Side-chain replacements in a nanobody against a Halobaculum protein

The target is a tetratricopeptide repeat-containing protein from Halobaculum.

Target sequence: MPDDEDDATDPTGLPAPAAPDDHPADVESALTHLVKSARDAVREGRPDEAVAAVDTARTVARNKLPDGAWAERIVHGCDRVADLAADDPPVAIEYLDAMRRRLP

Starting nanobody, numbered sequentially along the chain: EVQLVESGGGLVQPGRSLTLSCAASGFPSPPDVMGWYRQAPGKQRELVAAILGEYTVYADSVKGRFTISRDNAKNSIYLQMNSLRPEDTALYYCAASPNVPPPRLYWGQGTQVTVSS

All structures and binding effects are computed predictions, and experiments might show otherwise.

Variant 1. Replacing N with S at position 99, in CDR3, is predicted to be tolerated. Asparagine has no stable contact and serine only grazes target H33, so little seems to depend on either side chain. The starting design remains the current lead.

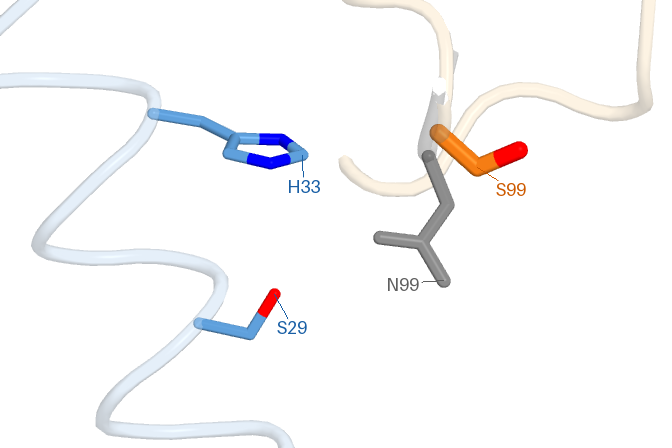
N to S at position 99 near target S29 and H33, with the old side chain gray, the new one orange and target residues blue. Each close-up shows one of several predicted models, with close polar atoms joined by dashes; the text follows the consensus of the predictions, so the two can differ.

Variant 2. Y to N at position 55, in CDR2, is predicted to strengthen binding. Tyrosine lies against target H23, V27 and K64, whereas asparagine keeps the K64 contact and hydrogen-bonds to target D26. A small polar group may suit these charged neighbours better than a ring. This variant becomes the current lead.

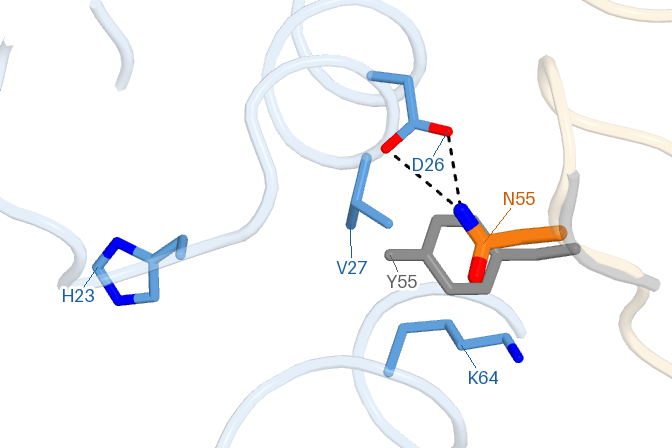
Y to N at position 55, with target H23, D26, V27 and K64.

Variant 3. V to L at position 57, in CDR2, is predicted to be damaging. Valine touches target T59, V60, N63 and K64, but leucine loses N63 and K64. The shorter, beta-branched side chain probably fits this helix more closely, and it stays.

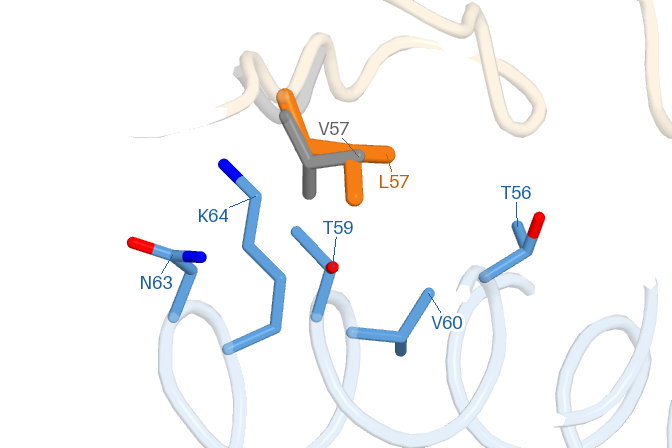
V to L at position 57, with target T56, T59, V60, N63 and K64.

Variant 4. Predicted binding is about the same with T to E at position 56, in CDR2. Both residues hydrogen-bond to target K64 through the backbone, which may explain why the side chain matters little. The replacement is not kept.

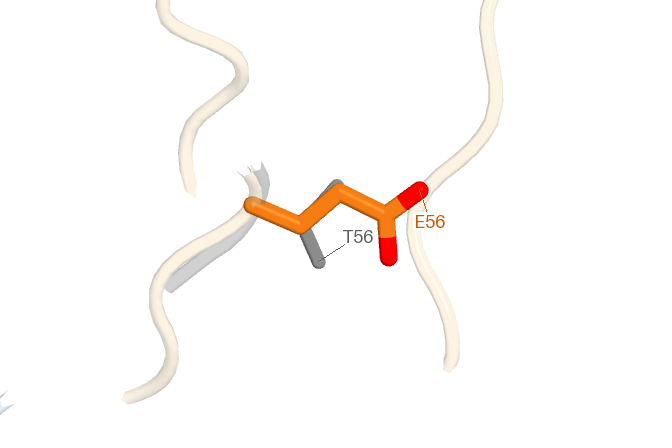
T to E at position 56, with no target residue near enough to draw.

Variant 5. P to Q at position 98, in CDR3, is predicted to be neutral. Binder positions 97 and 98 lose hydrogen bonds to target H33, and binder P103 loses its bond to target S37. New packing of binder V33 against target L34 may compensate. The current lead is unchanged.

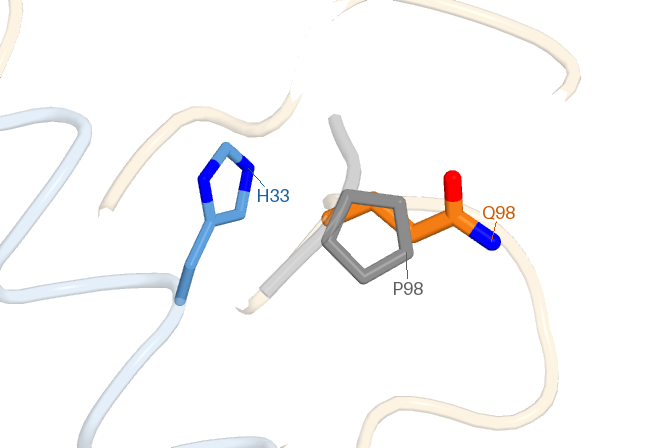
P to Q at position 98, with target H33.

Variant 6. L to F at position 105, in CDR3, is predicted to be advantageous. In the current lead, leucine contacts only target A53. Phenylalanine also reaches target L34, S37 and E49, and its backbone hydrogen-bonds to E49. The broad ring plausibly fills the space between these helical segments better, and it is carried forward.

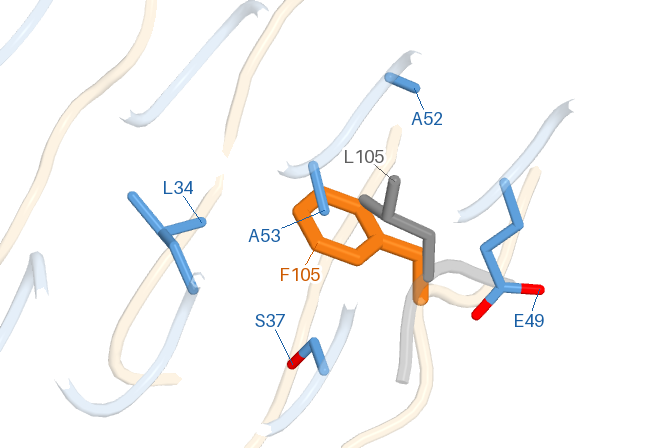
L to F at position 105, with target L34, S37, E49, A52 and A53.

Variant 7. Together, D to N at position 32 in CDR1 and N to F at position 99 in CDR3 are predicted to be tolerated. The new ring covers target S29, A30 and H33, while binder residues 32, 33 and 97 stop packing against H33. Gains and losses may cancel, and neither replacement is retained.

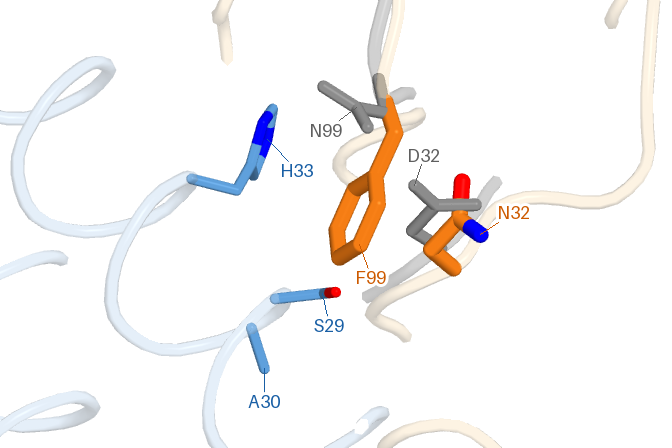
D to N at position 32 and N to F at position 99, with target S29, A30 and H33.

Variant 8. A to Y at position 50 with N to H at position 55, both in CDR2, is predicted to weaken binding greatly. Alanine only brushes target T56, while tyrosine presses against target L34, T56 and V60. Histidine loses the packing on target K64 and the bond to the target D22 backbone that asparagine makes in the current lead. Binder F105 also parts from target E49. Crowding by tyrosine or loss of asparagine could be responsible, and both replacements are dropped.

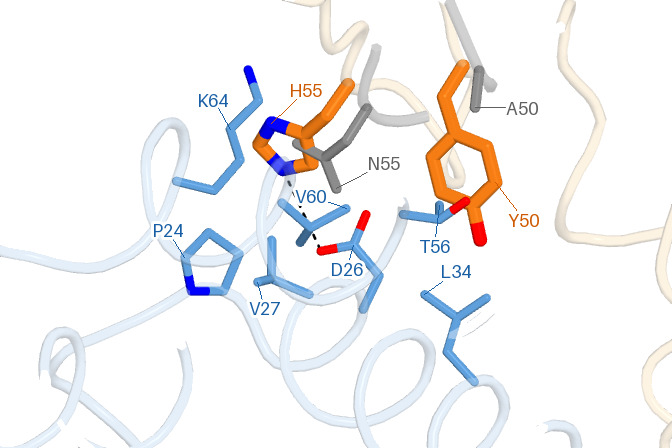
A to Y at position 50 and N to H at position 55, with target D26, L34, T56, V60 and K64.

Variant 9. S to L at position 97, in CDR3, has little predicted effect. Serine hydrogen-bonds to target H33, whereas leucine rests against target H33, L34 and S37. Binder P103 and F105 lose their packing on S37, so the result may reflect an even trade. The current lead keeps serine.

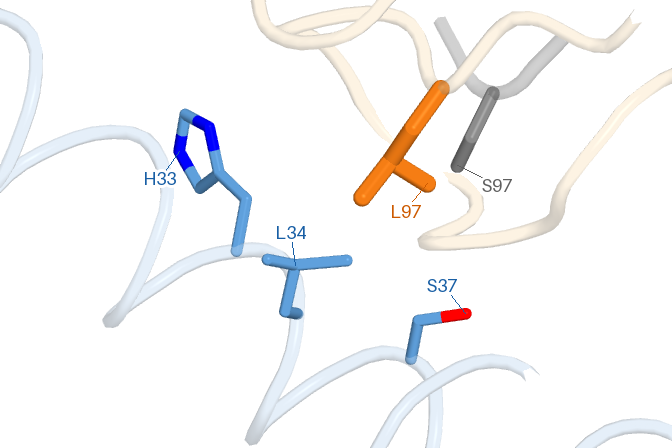
S to L at position 97, with target H33, L34 and S37.

Variant 10. Y to P at position 58, in CDR2, is predicted to be tolerated. Proline gives up a backbone hydrogen bond to target N63 and makes only glancing contact. New bonds elsewhere, including one from binder K63 to target N63, may offset this. The replacement is not adopted.

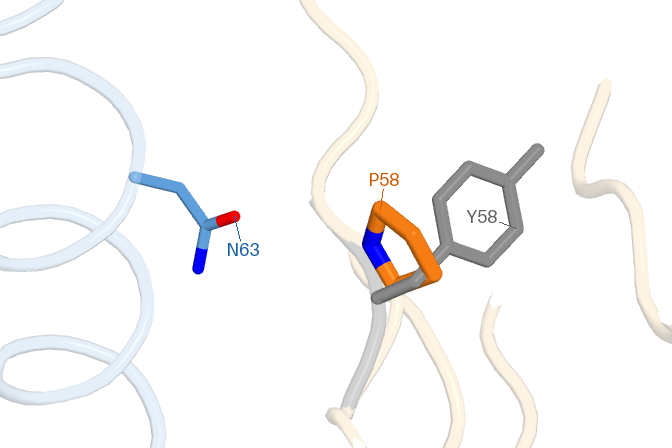
Y to P at position 58, with target N63.

Variant 11. Weaker binding is predicted for F to M at position 105, in CDR3. Methionine holds on to target A53 but loses target L34, S37 and E49, much like the earlier leucine. Hydrophobicity alone appears insufficient without the breadth of the ring, so phenylalanine stays.

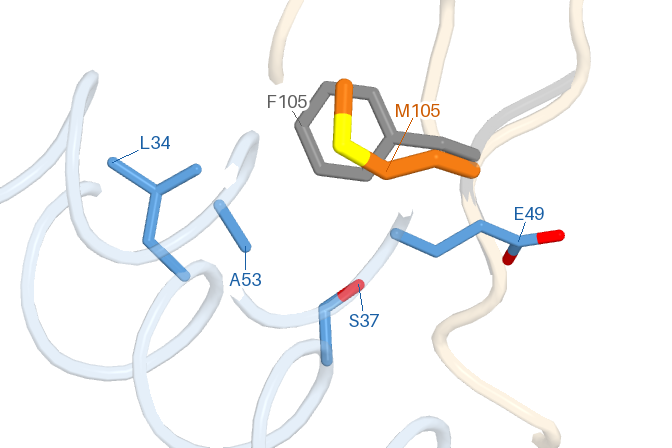
F to M at position 105, with target L34, S37, E49 and A53.

Variant 12. P to Y at position 98, in CDR3, is predicted to be damaging. Both residues merely skim target H33. Binder P103 loses its backbone bond to target S37, but that also happens with the tolerated glutamine, so the contacts offer no clear explanation. Proline is retained.

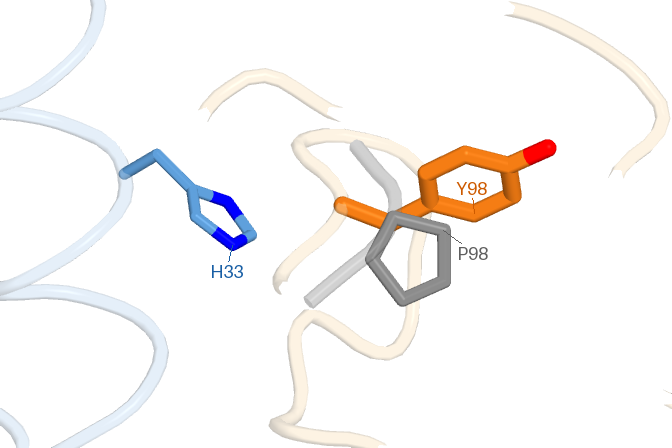
P to Y at position 98, with target H33.

Variant 13. Combining D to V at position 32 in CDR1 with S to L at position 97 in CDR3 is predicted to strengthen binding. Aspartate touches only target H33, while valine adds target S29 and A30. Leucine again trades hydrogen bonds for packing against target H33, L34 and S37, extending nonpolar cover along the same helix. Because leucine alone is neutral in variant 9, the gain seems to need valine, by itself or with leucine. The pair enters the current lead.

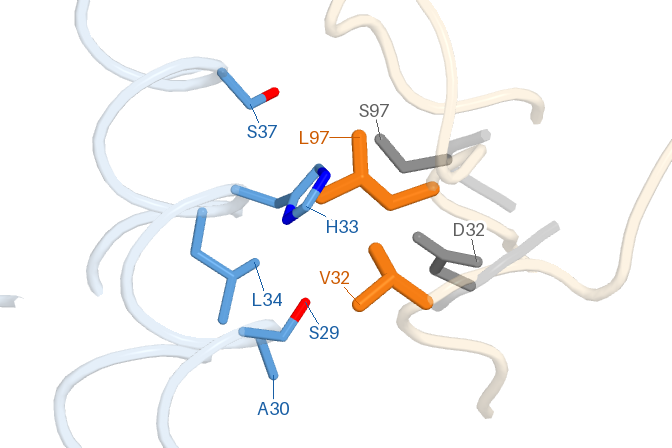
D to V at position 32 and S to L at position 97, with target S29, A30, H33, L34 and S37.

Variant 14. V to Q at position 32 in CDR1 with F to V at position 105 in CDR3 is predicted to be severely damaging. Glutamine hydrogen-bonds to target S29 and still meets H33, but loses A30. Valine at 105 falls short of target L34 and A53. Lost nonpolar packing is a likely cause, though the two effects cannot be separated. The current lead stands.

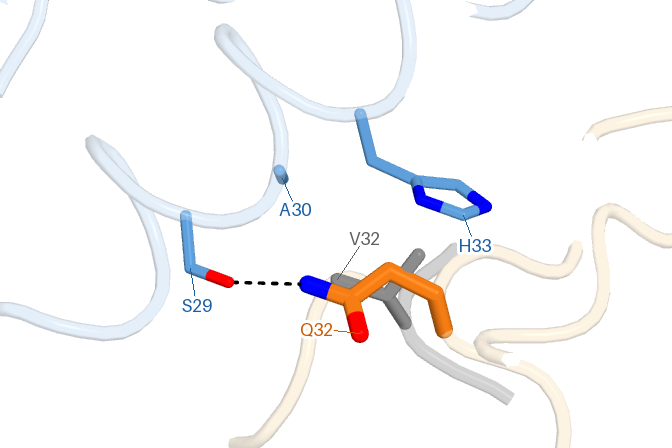
V to Q at position 32, with target S29, A30 and H33.

Variant 15. N to L at position 55 in CDR2 with F to V at position 105 in CDR3 is predicted to weaken binding sharply. Leucine exchanges the hydrogen bond to target K64 for contact with target D22, D26 and V27. Valine engages target E49 instead of L34 and A53, and binder V32 loses its packing. Two poor variants now share valine at 105, which implicates it without isolating it. Neither replacement is kept.

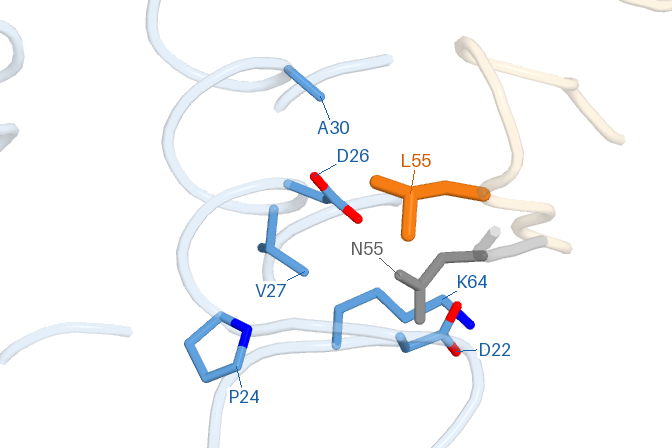
N to L at position 55, with target D22, D26, V27 and K64.

Variant 16. G to R at position 53 and T to Y at position 56, both in CDR2, leave predicted binding about level. Arginine forms a salt bridge with target D26, which glycine scarcely reaches, and tyrosine preserves the backbone bond to target K64. Binder N55 loses its own bond to K64, perhaps offsetting the bridge. The pair is not carried forward.

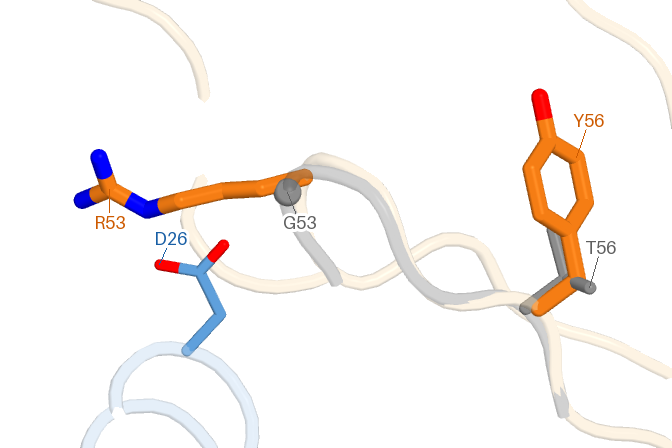
G to R at position 53 and T to Y at position 56, with target D26.

The best design overall is variant 13, which carries V32, N55, L97 and F105. It is predicted to bind far more strongly than the starting nanobody, and its interface is modelled with confidence.

Final sequence: EVQLVESGGGLVQPGRSLTLSCAASGFPSPPVVMGWYRQAPGKQRELVAAILGENTVYADSVKGRFTISRDNAKNSIYLQMNSLRPEDTALYYCAALPNVPPPRFYWGQGTQVTVSS

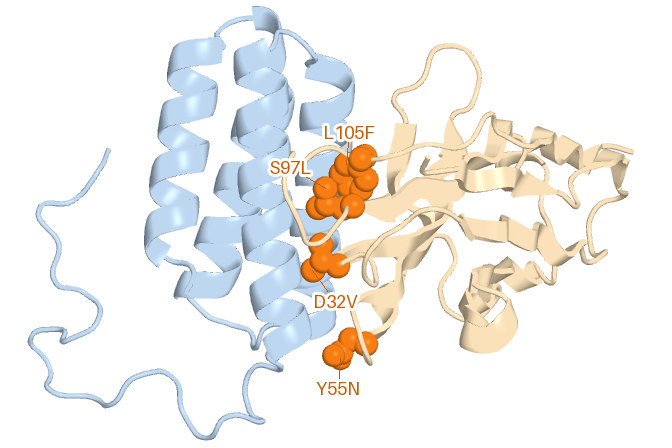
The final complex, with the target pale blue, the binder pale orange and side chains that differ from the start as orange spheres.

Against this target, the predictions favor nonpolar cover of the helical surface around target A30, H33, L34 and A53. In the binder, that means phenylalanine at 105 and valine at 32, accompanied by leucine at 97. Near target K64 they favor a small polar asparagine at binder position 55 and a compact valine at 57. Binder residues 54, 56 and 58 add backbone hydrogen bonds, and position 56 accepts quite different side chains. Binder Y37, L47, L52, P103 and W107 also support the interface but are not varied here.

The predictions disfavor aliphatic or flexible side chains at binder position 105, tyrosine at 55 or 98, leucine at 57, and tyrosine at 50 combined with histidine at 55. An added ring or salt bridge need not improve predicted binding when existing contacts are lost in exchange.